# A helical minibinder against acylphosphatase

An arginine on a strand of acylphosphatase marks this site, offering a binder both a positive charge and a long stem to lie against. Beside it runs a loop containing glycine, valine and phenylalanine, and further loops supply basic residues on one side and a methionine on the other.

Target sequence: MAAARRIGGGIAKELISVDFEVFGRVQGVFFRKYTKKKATELNLVGWVKNTDMNTVVGQVQGEKSNISTMKQWLKHTGSKRSHIDRCEFKNENKITSLTFASFDIVK

Starting minibinder, 83 residues: SLRRQIRAVKRQIHRLQRQSEALQEQERQVEQGPQTGRARRQLRRLARQINRVLRRYEVHRARNLALQRALRRQQRQGGHHHQ

A model of the two together, with the target as the first chain:
Amino acid sequence: MAAARRIGGGIAKELISVDFEVFGRVQGVFFRKYTKKKATELNLVGWVKNTDMNTVVGQVQGEKSNISTMKQWLKHTGSKRSHIDRCEFKNENKITSLTFASFDIVK
Amino acid sequence: SLRRQIRAVKRQIHRLQRQSEALQEQERQVEQGPQTGRARRQLRRLARQINRVLRRYEVHRARNLALQRALRRQQRQGGHHHQ
């Protein structure tokens, strides 16, 4: 039946791309490793790295609800020993296809 | 000079980051083993050591950011003084 088919699927997934920068005590506490772990668990792709300004920056892409969960993690949770002062997001937009194959720590 | 001070504080930051990561790796290894009374005491000692290192890191991080802001101000003023 058509209604039952909609129960099992039929809602197109929205893909979102967003850039982030995390400020605080976020280097030397495995923040990038935990970011990769969390993003991978949420089926998100992109990259993350440390900056010379002692922040962590990156880009994350994937399904809208998982992006929302990732944004909350980046704002409020982070790695065990981190302390997040704030997180900035920019270039948030809908995309038609993913531009990375996985989520990776870059140099 | 500001650049010299920045280099010095960056060296301290990198040293403290390495120390913090080494201690956290030790903590992880103890957490993966048997959770005896001895292990719990070791975890408490490691947590105190990690917190001490991270507090020192925070001081140097704040200093680095202040020095970077000061350098940017000096560079702007230097650009205006060439006339």
């Amino acid at each position: 039946m058509a209604a039952a088919r909609r129960i099992g699927g039929g809602i197109a997934k929205e893909l979102i791309s967003v850039d982030f920068e995390v400020f605080g005590r976020v280097q030397g506490v495995f923040f990038r490793k935990y970011t990769k772990k969390k993003a991978t668990e949420l089926n998100l792709v992109g990259w993350v790295k440390n900056t010379d300004m002692n922040t962590v920056v990156g880009q994350v892409q994937g399904e809208k609800s998982n992006i929302s969960t990732m944004k909350q993690w980046l704002k409020h949770t982070g790695s065990k020993r981190s302390h997040i002062d704030r997180c900035e997001f920019k270039n948030e937009n809908k995309i038609t296809s993913l531009t990375f194959a996985s989520f990776d720590i870059v140099k | 000079s500001l650049r010299r001070q920045i280099r010095a504080v960056k060296r301290q930051i990198h040293r403290l980051q390495r120390q913090s990561e080494a201690l956290q790796e030790q903590e992880r290894q103890v957490e993966q083993g048997p959770q005896t009374g001895r292990a719990r005491r070791q975890l408490r000692r490691l947590a105190r050591q990690i917190n001490r290192v991270l507090r020192r890191y925070e001081v140097h991080r704040a200093r680095n950011l202040a020095l970077q802001r000061a350098l940017r101000r000096q560079q702007r003023q230097g650009g205006h003084h060439h006339q």

Every binding outcome here comes from assessing a predicted interface, so structures and outcomes alike are computed rather than measured. Each candidate is built on the current lead and compared with it, beginning with the starting design.

## The helices along the target's strands

Under Y57K, predicted affinity for the target goes down sharply. Binder Y57, on helix 2, rests against target R25, and the lysine variant cannot be placed with confidence. Trading a broad ring for a positive charge beside an arginine probably costs packing and adds repulsion.

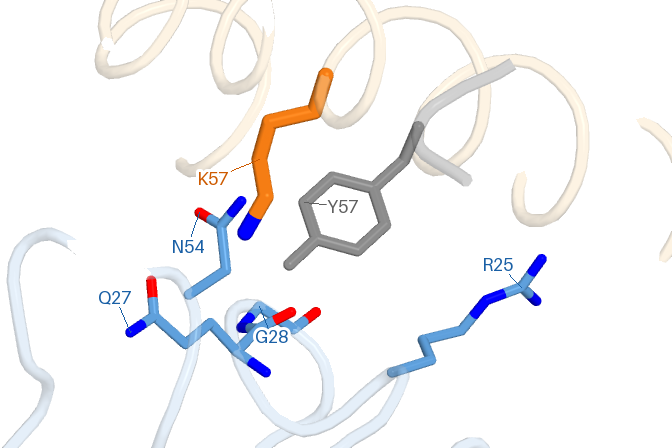
Y57K with target R25, Q27, G28 and N54, showing the old side chain in gray, the new one in orange and target residues in blue. Here and below, any dashes link polar atoms that lie close in one sampled model; some don't hold up in repeat predictions, and the text doesn't count them.

Note on I13K+N64L+R72H: it weakens predicted affinity. Binder N64 hydrogen-bonds to target N54, while binder I13 and R72 only graze target N54 and M53, respectively. Leucine's side chain cannot make that bond, but the candidate has no reliable pose and no swap can be singled out.

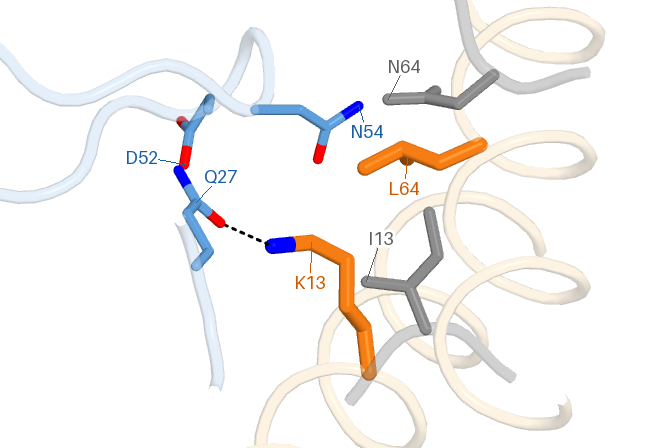
N64L and I13K with target Q27, D52 and N54.

With E31R+Y57L+L65E, the modelled association seems to deteriorate. In the current lead, E31 forms a salt bridge with target K80, Y57 lies on target R25 and L65 meets target M53. The new arrangement is uncertain, though a reversed charge, a lost ring and an acid facing methionine could each contribute.

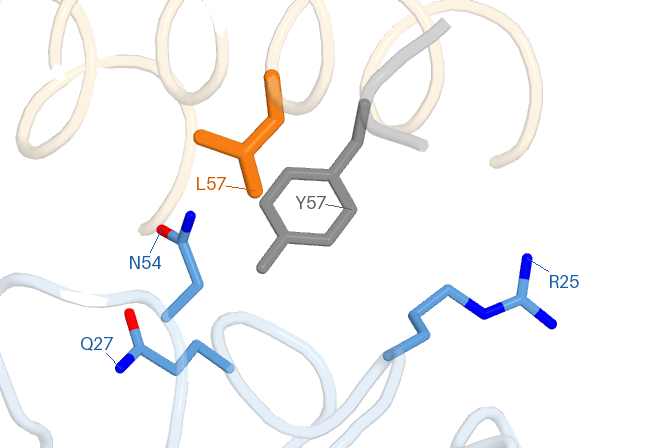
Y57L with target R25, Q27 and N54.

For S20R+E58F+L65Y, the predicted call is greatly reduced binding. Binder S20 hydrogen-bonds to the backbone of target G28, binder E58 pairs with target R25, and binder L65 touches target M53. No dependable pose emerges. All the replacements are bulkier and phenylalanine has no charge, so crowding and a lost salt bridge are both plausible.

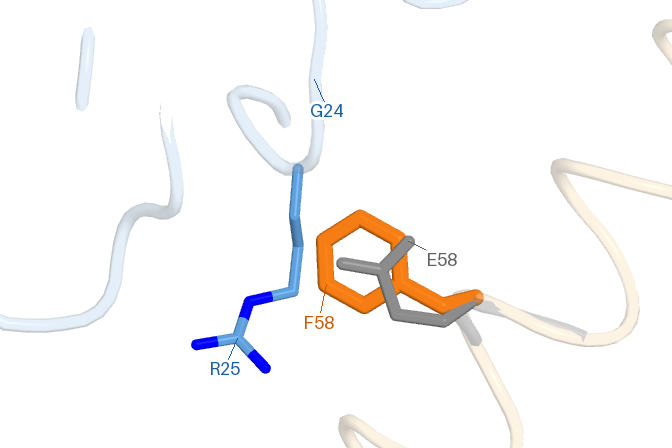
E58F laid onto the earlier design's pose, with target G24 and R25.

## Around target R81

If Q24H is introduced, the predicted verdict for binding is severe impairment. Binder Q24, on helix 1, hydrogen-bonds to the target's G28 backbone while nestling against F30 and R81. The histidine variant finds no convincing placement, perhaps because a rigid ring cannot reproduce the reach and bonding angle of glutamine.

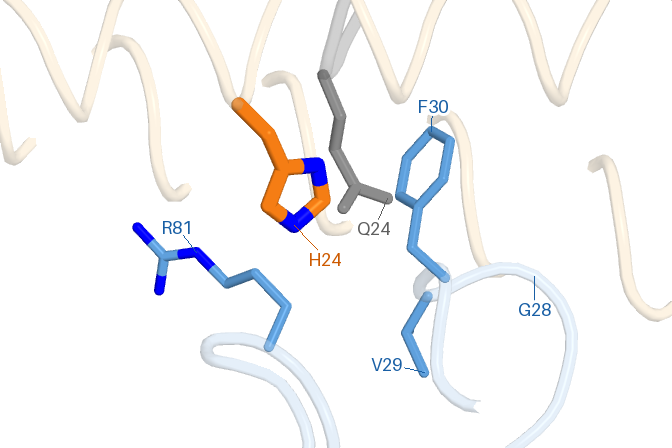
Q24H with target G28, V29, F30 and R81.

Under I50E, computed binding is far worse. Binder I50, on helix 2, presses against target R81, and the glutamate variant's position is unresolved. An acid might seem a natural partner for arginine, but this spot appears to need nonpolar contact with it.

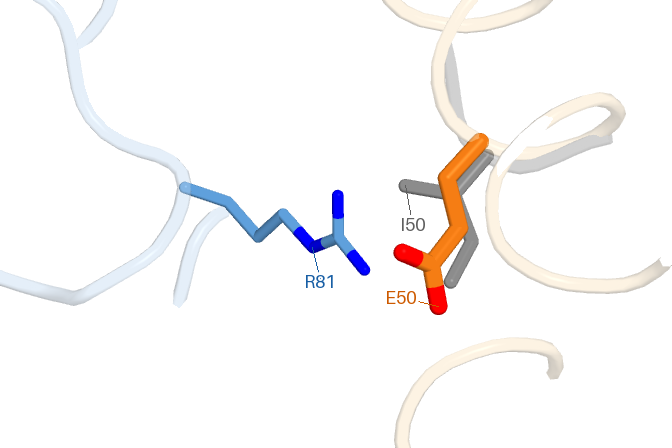
I50E laid onto the earlier design's pose, with target R81.

Under A47S, predicted affinity holds about steady. Alanine and serine at this helix 2 position both just brush target R81, so the added hydroxyl seems to have little to gain or disturb. The swap is not kept.

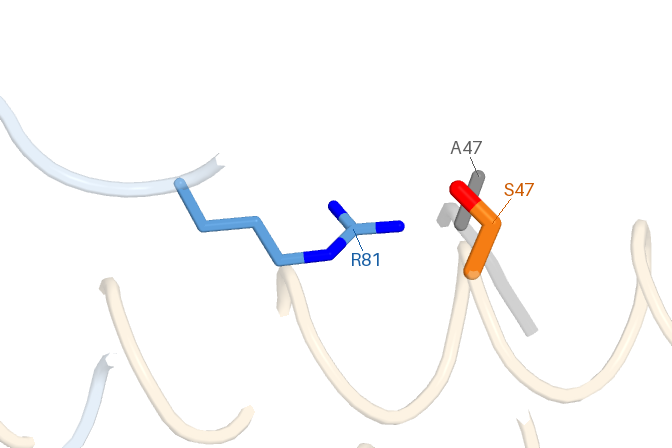
A47S with target R81.

## The middle of the interface

Note on I13R+S20D+L54E: it greatly weakens expected affinity. In the current lead, I13 skims target N54, S20 bonds to the target's G28 backbone, and L54 covers target R25 and V29. The candidate lacks a trustworthy pose. Burying acids against backbone and a nonpolar patch may be costly, although the swaps are not separated here.

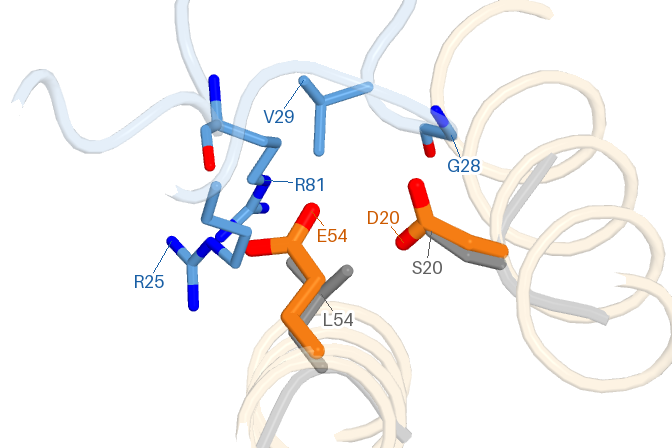
L54E and S20D laid onto the earlier design's pose, with target R25, G28, V29 and R81.

With E58H, the predicted association seems to deteriorate. Binder E58 both lies against target R25 and forms a salt bridge with it. Histidine yields no clear placement, and the missing negative charge is a likely reason.

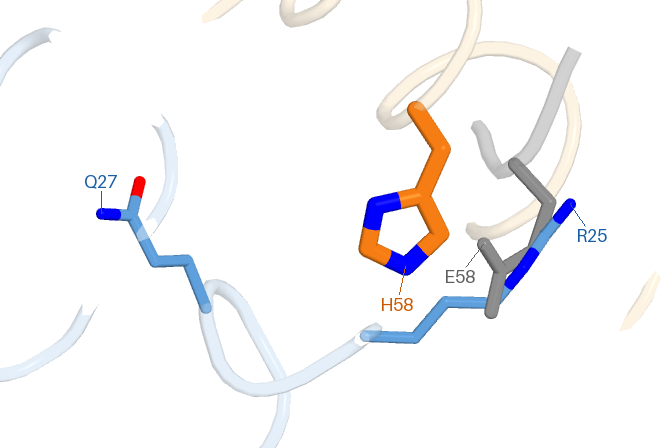
E58H with target R25 and Q27.

For L54M+N64W+L65V, the predicted call is reduced binding. These helix 2 swaps alter the packing against target R25 and V29, replace the hydrogen-bond partner of target N54, and shorten the side chain facing target M53. Without a settled pose, the contacts cannot say which matters most.

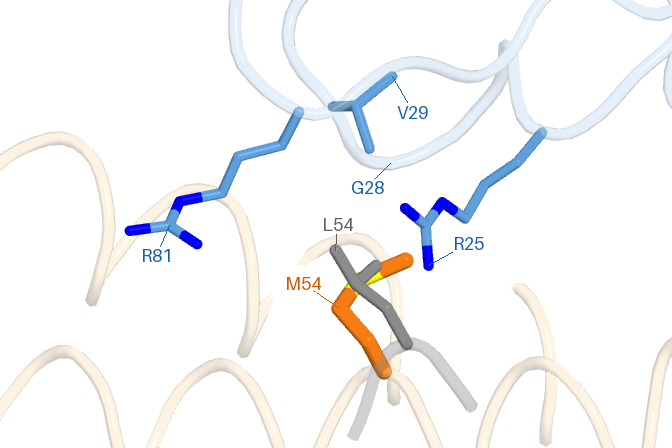
L54M with target R25, G28, V29 and R81.

If E58D is introduced, the predicted verdict for binding is improvement. Aspartate keeps the salt bridge to target R25 while giving up glutamate's packing against it. The shorter acid may hold the charge in place with less flexibility to lose, though the contacts alone do not explain the gain. This candidate becomes the current lead.

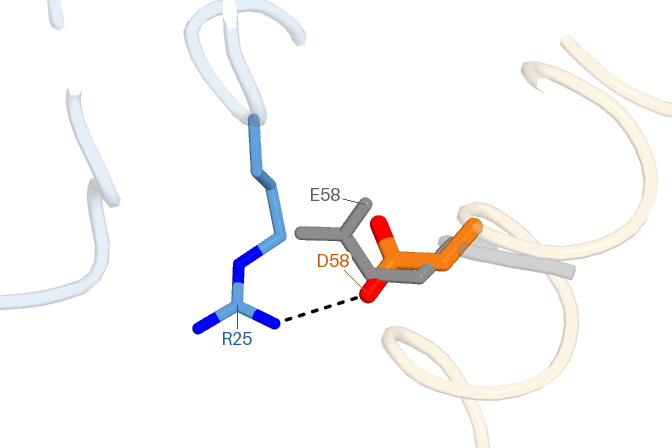
E58D with target R25.

Under L54K+D58S+L65K, modelled binding is far worse. The swaps remove the acid paired with target R25 and put lysines where leucines meet target R25, V29 and M53. The pose becomes uncertain, plausibly because the binder loses nonpolar surface and grows more positive opposite a basic patch.

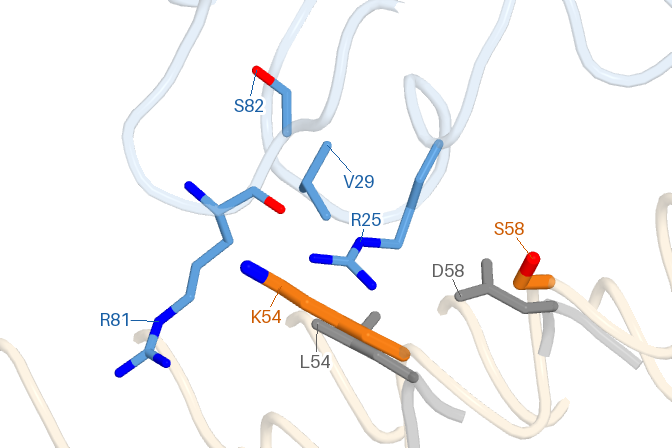
L54K and D58S laid onto the earlier design's pose, with target R25, V29, R81 and S82.

Under R61E, predicted affinity drops steeply. In the current lead, R61 on helix 2 hydrogen-bonds to the target's G24 backbone and lies against target G24 and N54. The variant cannot be reliably positioned. Target D85, which pairs with R61 in the starting design, is nearby and may repel a glutamate.

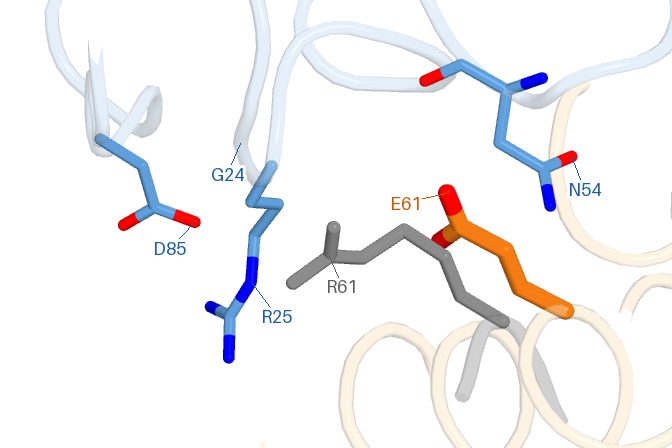
R61E with target G24, R25, N54 and D85.

## The loops at target M53 and Q27

Note on Q68R: it improves predicted affinity. Glutamine at this helix 2 position touches target M53, whereas the longer arginine reaches target D52 as well. Its charge probably suits that acidic neighbor, although the modelled contact is packing rather than a salt bridge. Elsewhere, binder L54 loses touch with target V29. Q68R joins E58D in the current lead.

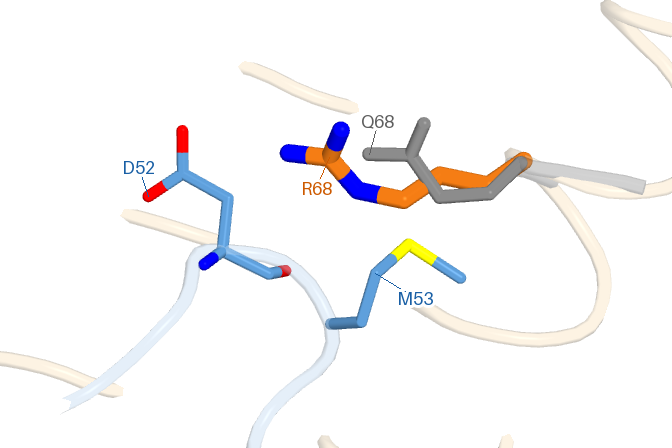
Q68R with target D52 and M53.

With Q17I+E25S+L65I, the modelled association seems to improve. On helix 1, I17 gives up glutamine's hydrogen bond to target Q27 but still lies against Q27 and G28, and binder S25 grazes target F30 where glutamate has no steady contact. On helix 2, I65 retains only a light touch on target M53.

Elsewhere, binder N51 gains a hydrogen bond to target R81 and binder L54 regains target V29. This suggests a small resettling of the helices, which cannot be credited to any one swap. All three are carried forward.

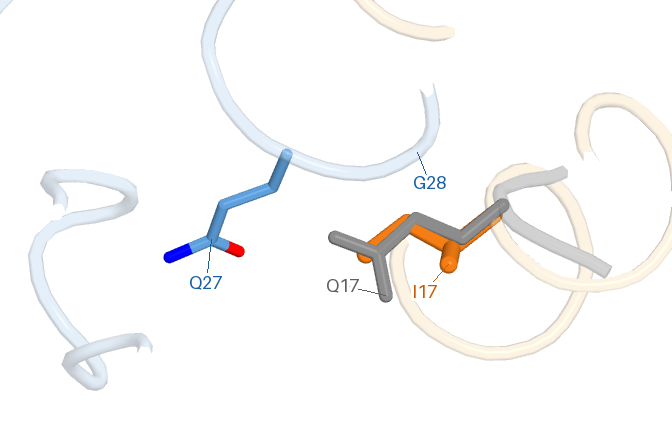
Q17I with target Q27 and G28.

## Helix 2 opposite target G24 and R25

For R61A, the predicted call is essentially unchanged binding. Arginine's contacts with target G24 disappear, as does the salt bridge to target D85 present in the current lead. Alanine still touches target N54 and hydrogen-bonds to it through the binder backbone. Binder I65 settles onto target M53, while binder N51 and L54 lose their contacts with target R81.

Arginine thus looks dispensable in this background, which suggests that R61E suffers mainly from the acid it introduces. The current lead keeps R61.

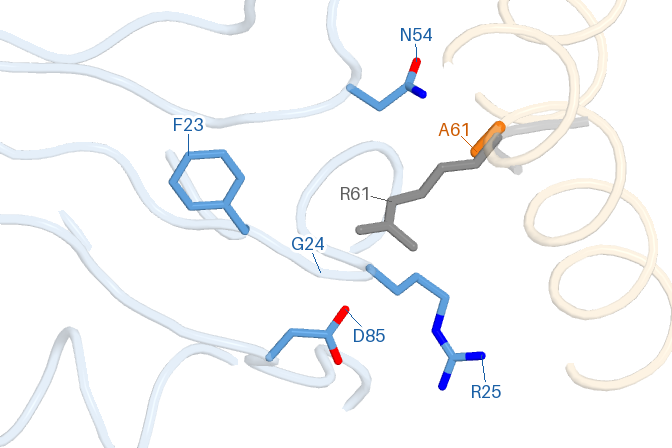
R61A with target F23, G24, R25, N54 and D85.

If L54N is introduced, the predicted verdict for binding is severe impairment. The binder's leucine spans target R25, V29 and R81, but asparagine retains only R25, and the hydrogen bond from binder N51 to target R81 is also lost. The side chains are similar in size, so leucine's nonpolar surface is probably what matters. The swap is dropped.

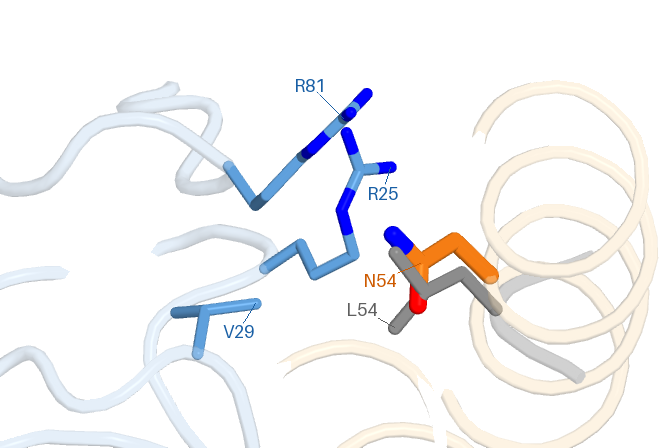
Binder swap L54N with target R25, V29 and R81.

## The whole interface

The best design overall carries Q17I+E25S+E58D+L65I+Q68R. It is predicted to bind far better than the starting design, and its interface is modelled with confidence.

Final sequence: SLRRQIRAVKRQIHRLIRQSEALQSQERQVEQGPQTGRARRQLRRLARQINRVLRRYDVHRARNIALRRALRRQQRQGGHHHQ

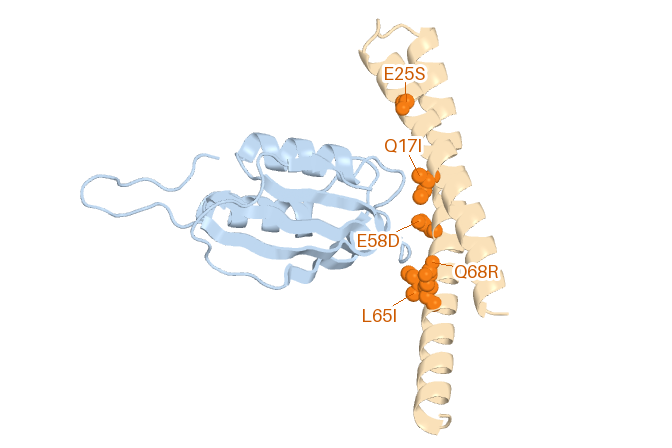
The whole final complex, with the target in pale blue, the binder in pale orange and side chains that differ from the start as orange spheres.

The predictions favor a binder that meets target R25 and R81 with nonpolar packing as well as opposite charge. On helix 2, that means isoleucine at 50, leucine at 54 and tyrosine at 57, beside an acid at 58, preferably aspartate. On helix 1, the favored design holds the target's G28 backbone with a small hydroxyl at S20 and an amide at Q24, while E27 and E31 pair with the target's basic K80 and R81 loop.

At the target's D52 to N54 stretch, the predictions favor arginine at binder position 68, with binder N64 retained for hydrogen bonding. Binder I17, S25 and I65 are supported only as a set. There is some freedom at binder position 47, which accepts serine, and at 61, which accepts alanine.

The changes to avoid, on these predictions, are an acid at binder position 50 or 61, a polar or charged side chain at 54, lysine at 57, histidine at 24 and loss of the negative charge at 58.